The target is a glycan binding protein Y3-like domain-containing protein from Aspergillus.

Target sequence: MYFTGLSVLAVALALPNFALSKPHCESSAVEPWRYEAGRSAAAHGIDKWCNNIAPSRFNAEQEVKICLEVDAGSRNLNLWFKNTNHHKADLSIDYCKSLLKAIVDSCTGVGYDNTNSGWYGRAYSANTCIV

Starting minibinder: MTIEATVTDDNTVEFTDVDDDEVVLTVTFPPDAAADGMRNVYMSVNDRRFLIHPLADGRVEVEEL

The two are predicted to dock like this:
């Protein structure tokens, strides 16, 4: 058996944040996130965007939609964030990344998470940018 | 709601609610954003749509669609 004390602590530290919701996956005609290369490209685009848009303060109900190219003009990563609180809330870089990446890791090409922490996130891969 | 986008410090886009004269969102692009593949960034802030162009010299341009 492993180092039981360290293994238990590592497992406990790996548990999701309390209040964490789960992504809801949607049907997609294209499924680039089934493959490591597609997931990696999406994760890369999420890092670039979150580093630019966060940290930032969103007004109540403020929604921001963006579209990024991840494969030389053949596919686009569409990312939506909304503060669903009735008050201003801050979007941190780490939360921006973790919320959107969880969608990419859980879904095959389209998904969203309407969290119970006051944020809605959506990611989808498409051939066109529609914001 | 009326949103205006303005470029500040060459590389930052500020989105302002004109009715309240308040900045509602600020996005800053690093100097290498264009080289890092961020050449066409489509954004929507509420119901207003924008296209942001990071440039090779580190500046950005913005236009409303």

All structures here are modeled, so every effect on binding is a prediction rather than a measurement.

## Candidate 1: positions 41 and 46

For binding to the target, p.Val41Pro/p.Asn46Phe is predicted to be harmful, and no reliable pose emerges. In the starting design, our first incumbent, Val41 rests against target Leu68, while loop residue Asn46 hydrogen-bonds to target Gln62 and pairs backbones with Glu63. Proline may disrupt strand 4, and phenylalanine lacks asparagine's polar amide; either could be responsible.

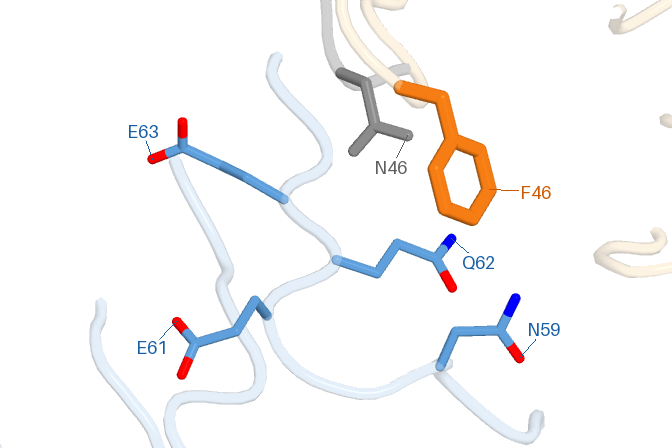
The p.Asn46Phe swap near target Gln62 and Glu63, with the old side chain gray, the new one orange and target residues blue. Here and below, any dashes link polar atoms that lie close in one sampled model; some don't hold up in repeat predictions, and the text doesn't count them.

## Candidate 2: positions 25 and 46

Compared with the incumbent, p.Leu25Val/p.Asn46Arg is predicted to preserve affinity. On strand 3, Leu25 contacts target Ile53 and Val64; the shorter valine trades Ile53 for Gln62. Arg46 still hydrogen-bonds to Gln62 but loses the backbone pairing with Glu63. Retaining a hydrophobe at 25 and a polar group at 46 may suffice. The incumbent stays.

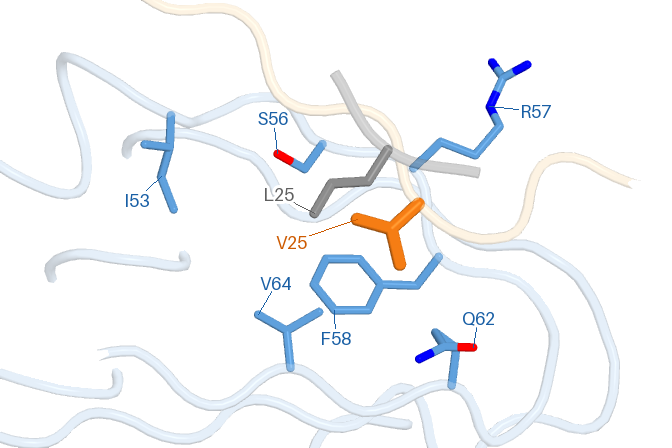
The p.Leu25Val swap beside target Ile53, Gln62 and Val64.

## Candidate 3: positions 30 and 43

Following p.Pro30Lys/p.Met43Arg, the target is expected to be bound far worse, with no dependable pose. Loop residue Pro30 only grazes target Asn52, whereas Met43 on strand 4 nestles against target Trp49 and Ile66. Placing a charge on that hydrophobic patch is the likelier problem.

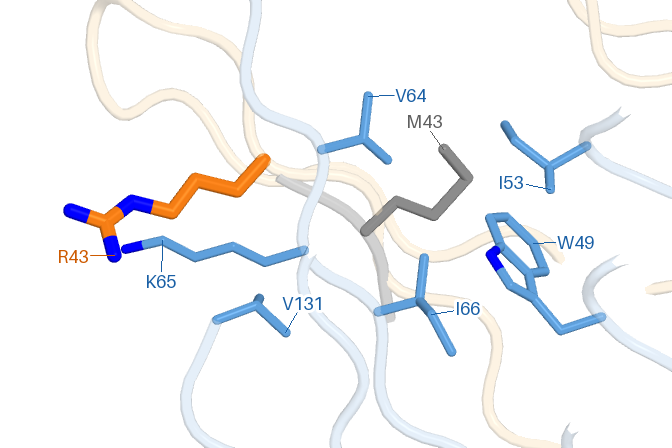
The p.Met43Arg swap, laid onto the incumbent's pose, near target Trp49 and Ile66.

## Candidate 4: positions 25 and 46

The p.Leu25Gly/p.Asn46His variant is predicted to lose affinity, and its placement is uncertain. Glycine leaves no side chain to cover target Ile53 and Val64, and may loosen the strand. Histidine might also fit poorly where Asn46 meets target Gln62 and Glu63.

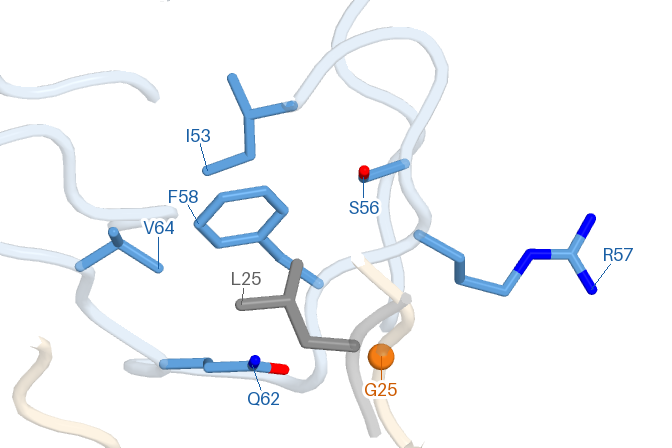
The p.Leu25Gly swap near target Ile53, Phe58 and Val64.

## Candidate 5: positions 24 and 43

For p.Val24Gln/p.Met43Glu versus the incumbent, the prediction is much weaker binding, without a trustworthy pose. Val24 on strand 3 normally leans on target Asn59. Both charges have now fared badly at binder position 43, suggesting that target Trp49 and Ile66 need a nonpolar partner, though neither swap is tested alone.

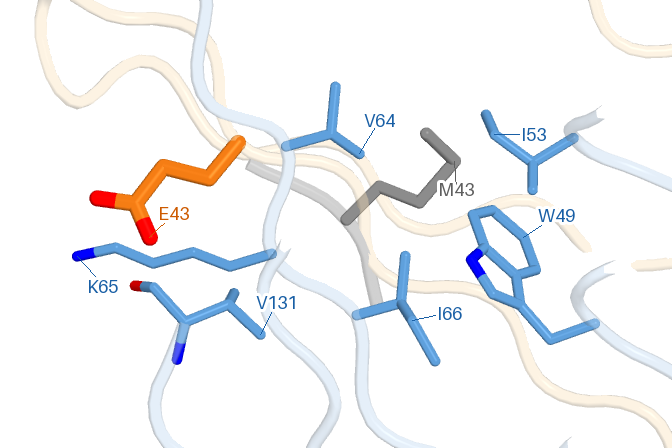
The p.Met43Glu swap, overlaid on the incumbent's pose, near target Trp49 and Ile66.

## Candidate 6: positions 38 and 44

For binding, p.Met38Tyr/p.Ser44Gln is computed to be inconsequential. Loop residue Met38 lies against target helix residues Lys48 and Asn52; tyrosine keeps the former and hydrogen-bonds to the latter. Gln44, like serine, pairs backbones with target Lys65 and contacts Val131. With the interactions largely conserved, the incumbent stays.

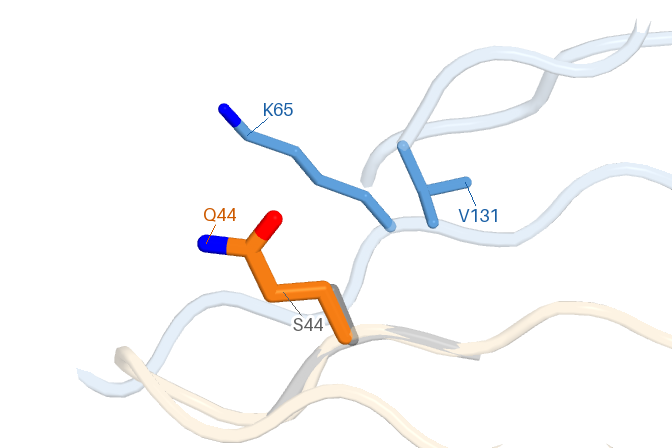
The p.Ser44Gln swap beside target Lys65 and Val131.

## Candidate 7: positions 27 and 45

Relative to the incumbent, p.Val27Gln/p.Val45Ile is predicted to leave affinity about the same. Gln27 on strand 3 sits against target Asn52 as valine does. Ile45 on strand 4 merely brushes target Gln62 and Glu63, now also Val64. So little changes that a tie is unsurprising, and neither swap is kept.

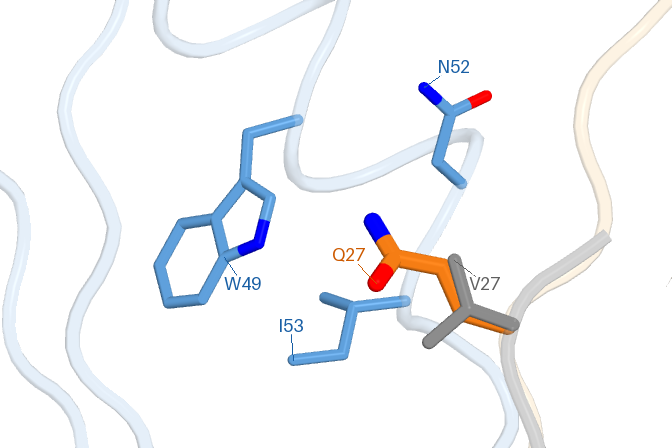
The p.Val27Gln swap near target Trp49, Asn52 and Ile53.

## Candidate 8: positions 44 and 45

After p.Ser44Arg/p.Val45Phe, the target is expected to be bound about as well as before. Phe45 turns a glancing contact into real packing against target Gln62 and Val64. Arg44, however, brings positive charge near target Lys65 and loses serine's backbone bond to it, along with the Val131 contact. These effects may cancel, and the incumbent remains.

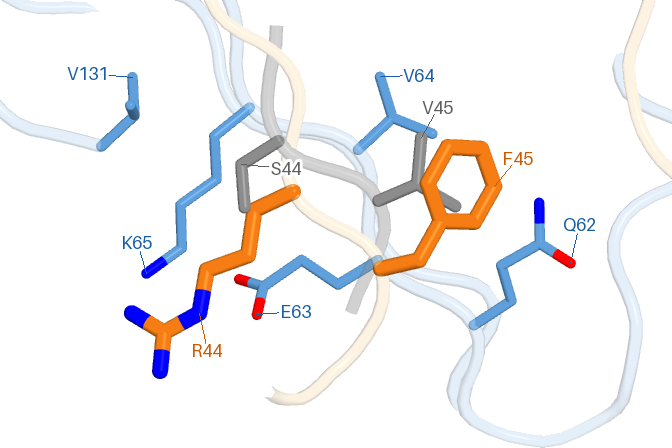
The p.Ser44Arg/p.Val45Phe swaps near target Gln62, Val64 and Lys65.

## Candidate 9: positions 42 and 48

The p.Tyr42Arg/p.Arg48His variant is predicted to gain affinity and becomes the incumbent. On strand 4, Arg42 preserves tyrosine's backbone pairing with target Cys67 and its packing against Cys129 and Val131. Binder position 48, on strand 5, makes no lasting target contact either way. Elsewhere, binder Val24 gains a backbone hydrogen bond to target Gln62, and Val41 shifts from target Leu68 to Ile66, which Met43 releases. These rearrangements do not clearly explain the gain.

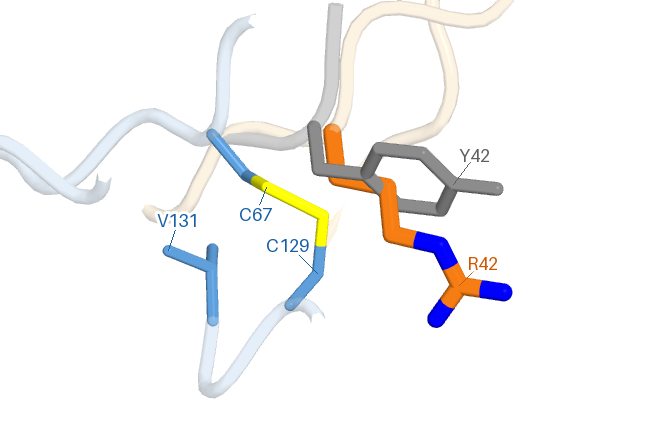
The p.Tyr42Arg swap beside target Cys67, Cys129 and Val131.

## Candidate 10: positions 40 and 54

For p.Asn40Gln/p.Pro54Phe against the new incumbent, modeled binding is much weaker. Neither loop position 40 nor strand 5 position 54 steadily touches the target, before or after. Binder Met43 slips from target Trp49 toward Ile66, hinting at an indirect effect through the binder's fold.

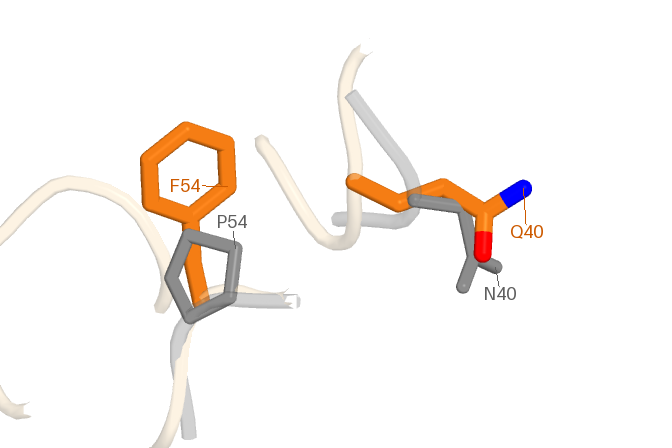
The p.Asn40Gln/p.Pro54Phe swaps, with no target residue close enough to draw.

## Candidate 11: positions 53 and 54

For binding, p.His53Gln/p.Pro54Phe is predicted to be harmful, although these strand 5 residues stay clear of the target and binder Arg39 gains a salt bridge to target Glu69. The contacts do not explain the loss. Phe54 is shared with the previous candidate, so proline may help maintain the binder's shape.

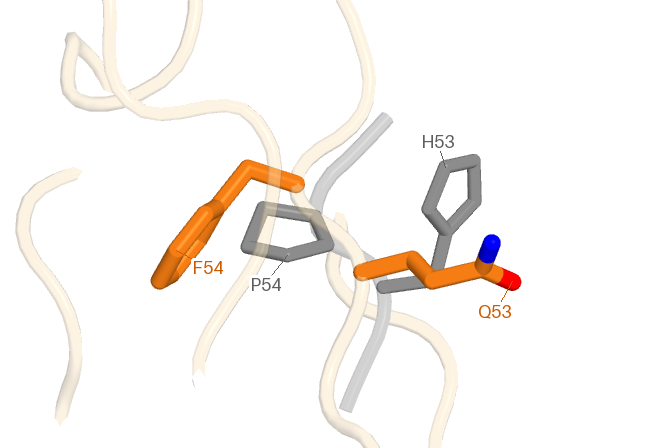
The p.His53Gln/p.Pro54Phe swaps, with no target residue near enough to show.

## Candidate 12: positions 38 and 56

Compared with the incumbent, p.Met38Glu/p.Ala56Glu is predicted to enhance affinity greatly, and both swaps carry forward. Glu38 keeps methionine's packing against target Lys48 and adds a hydrogen bond to Asn52. Tyrosine made such a bond in candidate 6 without benefit, so negative charge near the lysine may be what matters.

Binder loop position 56 remains out of contact, but a contribution cannot be excluded. Elsewhere, binder Glu22 hydrogen-bonds to target Asn59, Met43 regains Ile66, and Asp47 forms a salt bridge with Lys65.

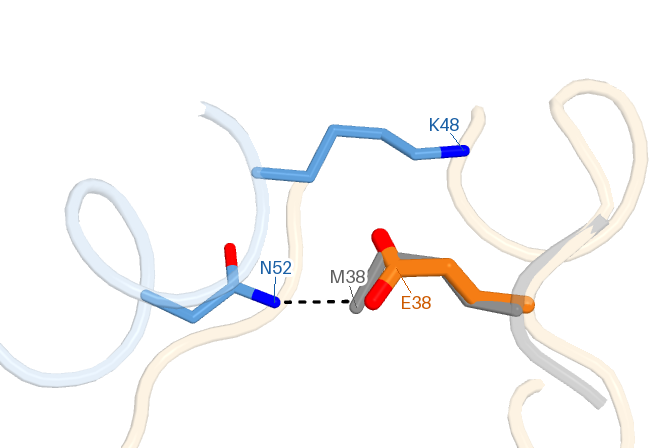
The p.Met38Glu swap beside target Lys48 and Asn52.

## Candidate 13: positions 24 and 38

Following p.Val24Glu/p.Glu38Tyr, the target is expected to be bound far worse. Glu24 loses valine's backbone hydrogen bond to target Gln62. Tyr38 still lies against target Lys48, but has no complementary charge and here makes no hydrogen bond to Asn52. Both swaps remove interactions, so either may contribute.

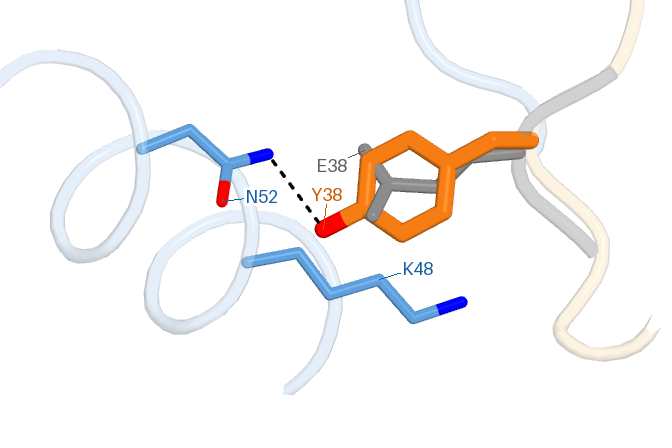
The p.Glu38Tyr swap near target Lys48 and Asn52.

## Candidate 14: positions 38 and 46

The p.Glu38Ile/p.Asn46Asp variant is predicted to lose substantial affinity. Ile38 contacts target Lys48, but its side chain cannot hydrogen-bond to Asn52. Asp46 reproduces asparagine's contacts with target Gln62 and Glu63, yet adds negative charge beside an acidic residue, which may be costly. Binder Asp47 also loses its salt bridge to target Lys65.

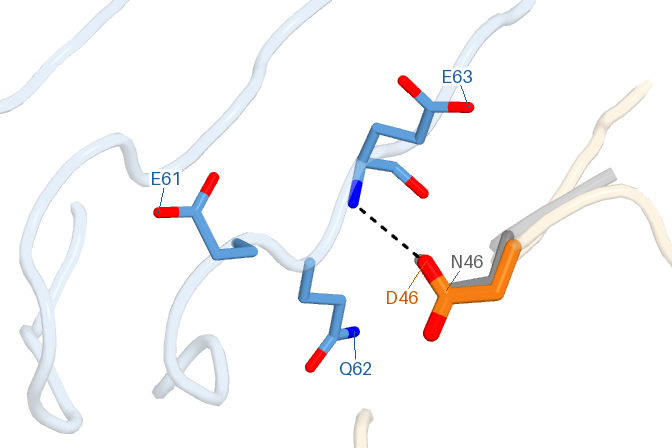
The p.Asn46Asp swap near target Glu61, Gln62 and Glu63.

## Candidate 15: positions 24 and 41

For p.Val24Ala/p.Val41Ala versus the incumbent, computed binding is much weaker. Ala24 retains the backbone bond to target Gln62, but Ala41 no longer reaches target Ile66. The binder's Glu22 and Asp47 also release target Asn59 and Lys65. Valine favors strands more than alanine does, so these swaps may cost both packing and rigidity.

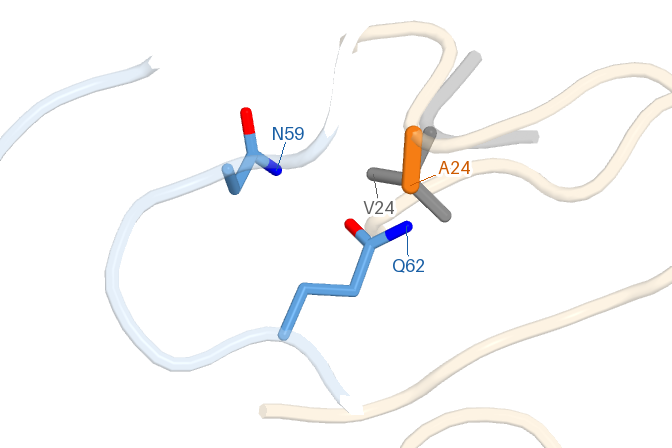
The p.Val24Ala swap near target Asn59 and Gln62.

## Candidate 16: positions 27 and 38

For binding, p.Val27Ile/p.Glu38Trp is predicted to be very harmful. The larger side chains reach farther: Ile27 adds target Ile53, and Trp38 adds target Leu68. However, position 38 loses its charge and its hydrogen bond to target Asn52, while binder Thr28 loses backbone pairing with that same residue. Extra packing apparently cannot compensate.

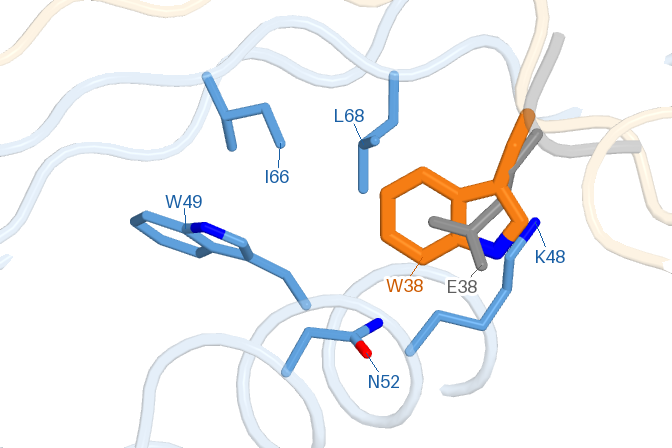
The p.Glu38Trp swap near target Lys48, Asn52 and Leu68.

## Candidate 17: positions 36 and 45

Compared with the incumbent, p.Asp36Tyr/p.Val45Asn is predicted to reduce affinity sharply. Tyr36 keeps the loop's backbone hydrogen bond to target Lys48 but removes a nearby negative charge. Asn45 gains a hydrogen bond to target Gln62, yet suits a strand less well than the valine, isoleucine or phenylalanine tolerated earlier. Either change might hurt, and binder Glu22 and Asp47 again release target Asn59 and Lys65.

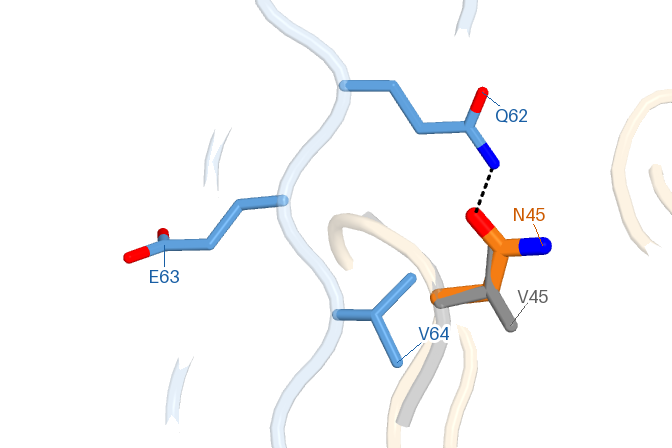
The p.Val45Asn swap beside target Gln62, Glu63 and Val64.

## The final design

Candidate 12 is the best overall. It carries p.Met38Glu/p.Tyr42Arg/p.Arg48His/p.Ala56Glu and is predicted to bind far better than the starting design, with a confidently modeled interface.

Final sequence: MTIEATVTDDNTVEFTDVDDDEVVLTVTFPPDAAADGERNVRMSVNDHRFLIHPLEDGRVEVEEL

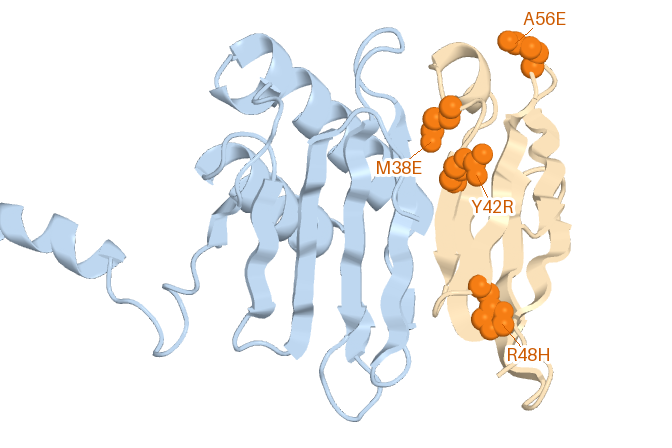
The final complex, with the target pale blue, the binder pale orange and changed side chains as orange spheres.

## What this target wants

The predictions favor a binder that pairs backbones with the target's strand, through binder positions 42, 44 and 46 against target Cys67, Lys65 and Glu63. They also favor hydrophobic support: Met43 against target Trp49 and Ile66, Val41 against Ile66, and Leu25 against Ile53, Phe58 and Val64.

Around that core, acidic residues suit the target's lysines, with binder Glu38 and Asp36 near Lys48, Asp47 near Lys65, and Glu22 near Lys88. Binder positions 27, 44 and 45 tolerate some variety, and 46 accepts asparagine or arginine.

The models disfavor charge at binder position 43, glycine at 25, proline or alanine at 41, and replacing Val24, Glu38 or the noncontacting Pro54. Because every swap comes paired with another, these preferences remain inferences.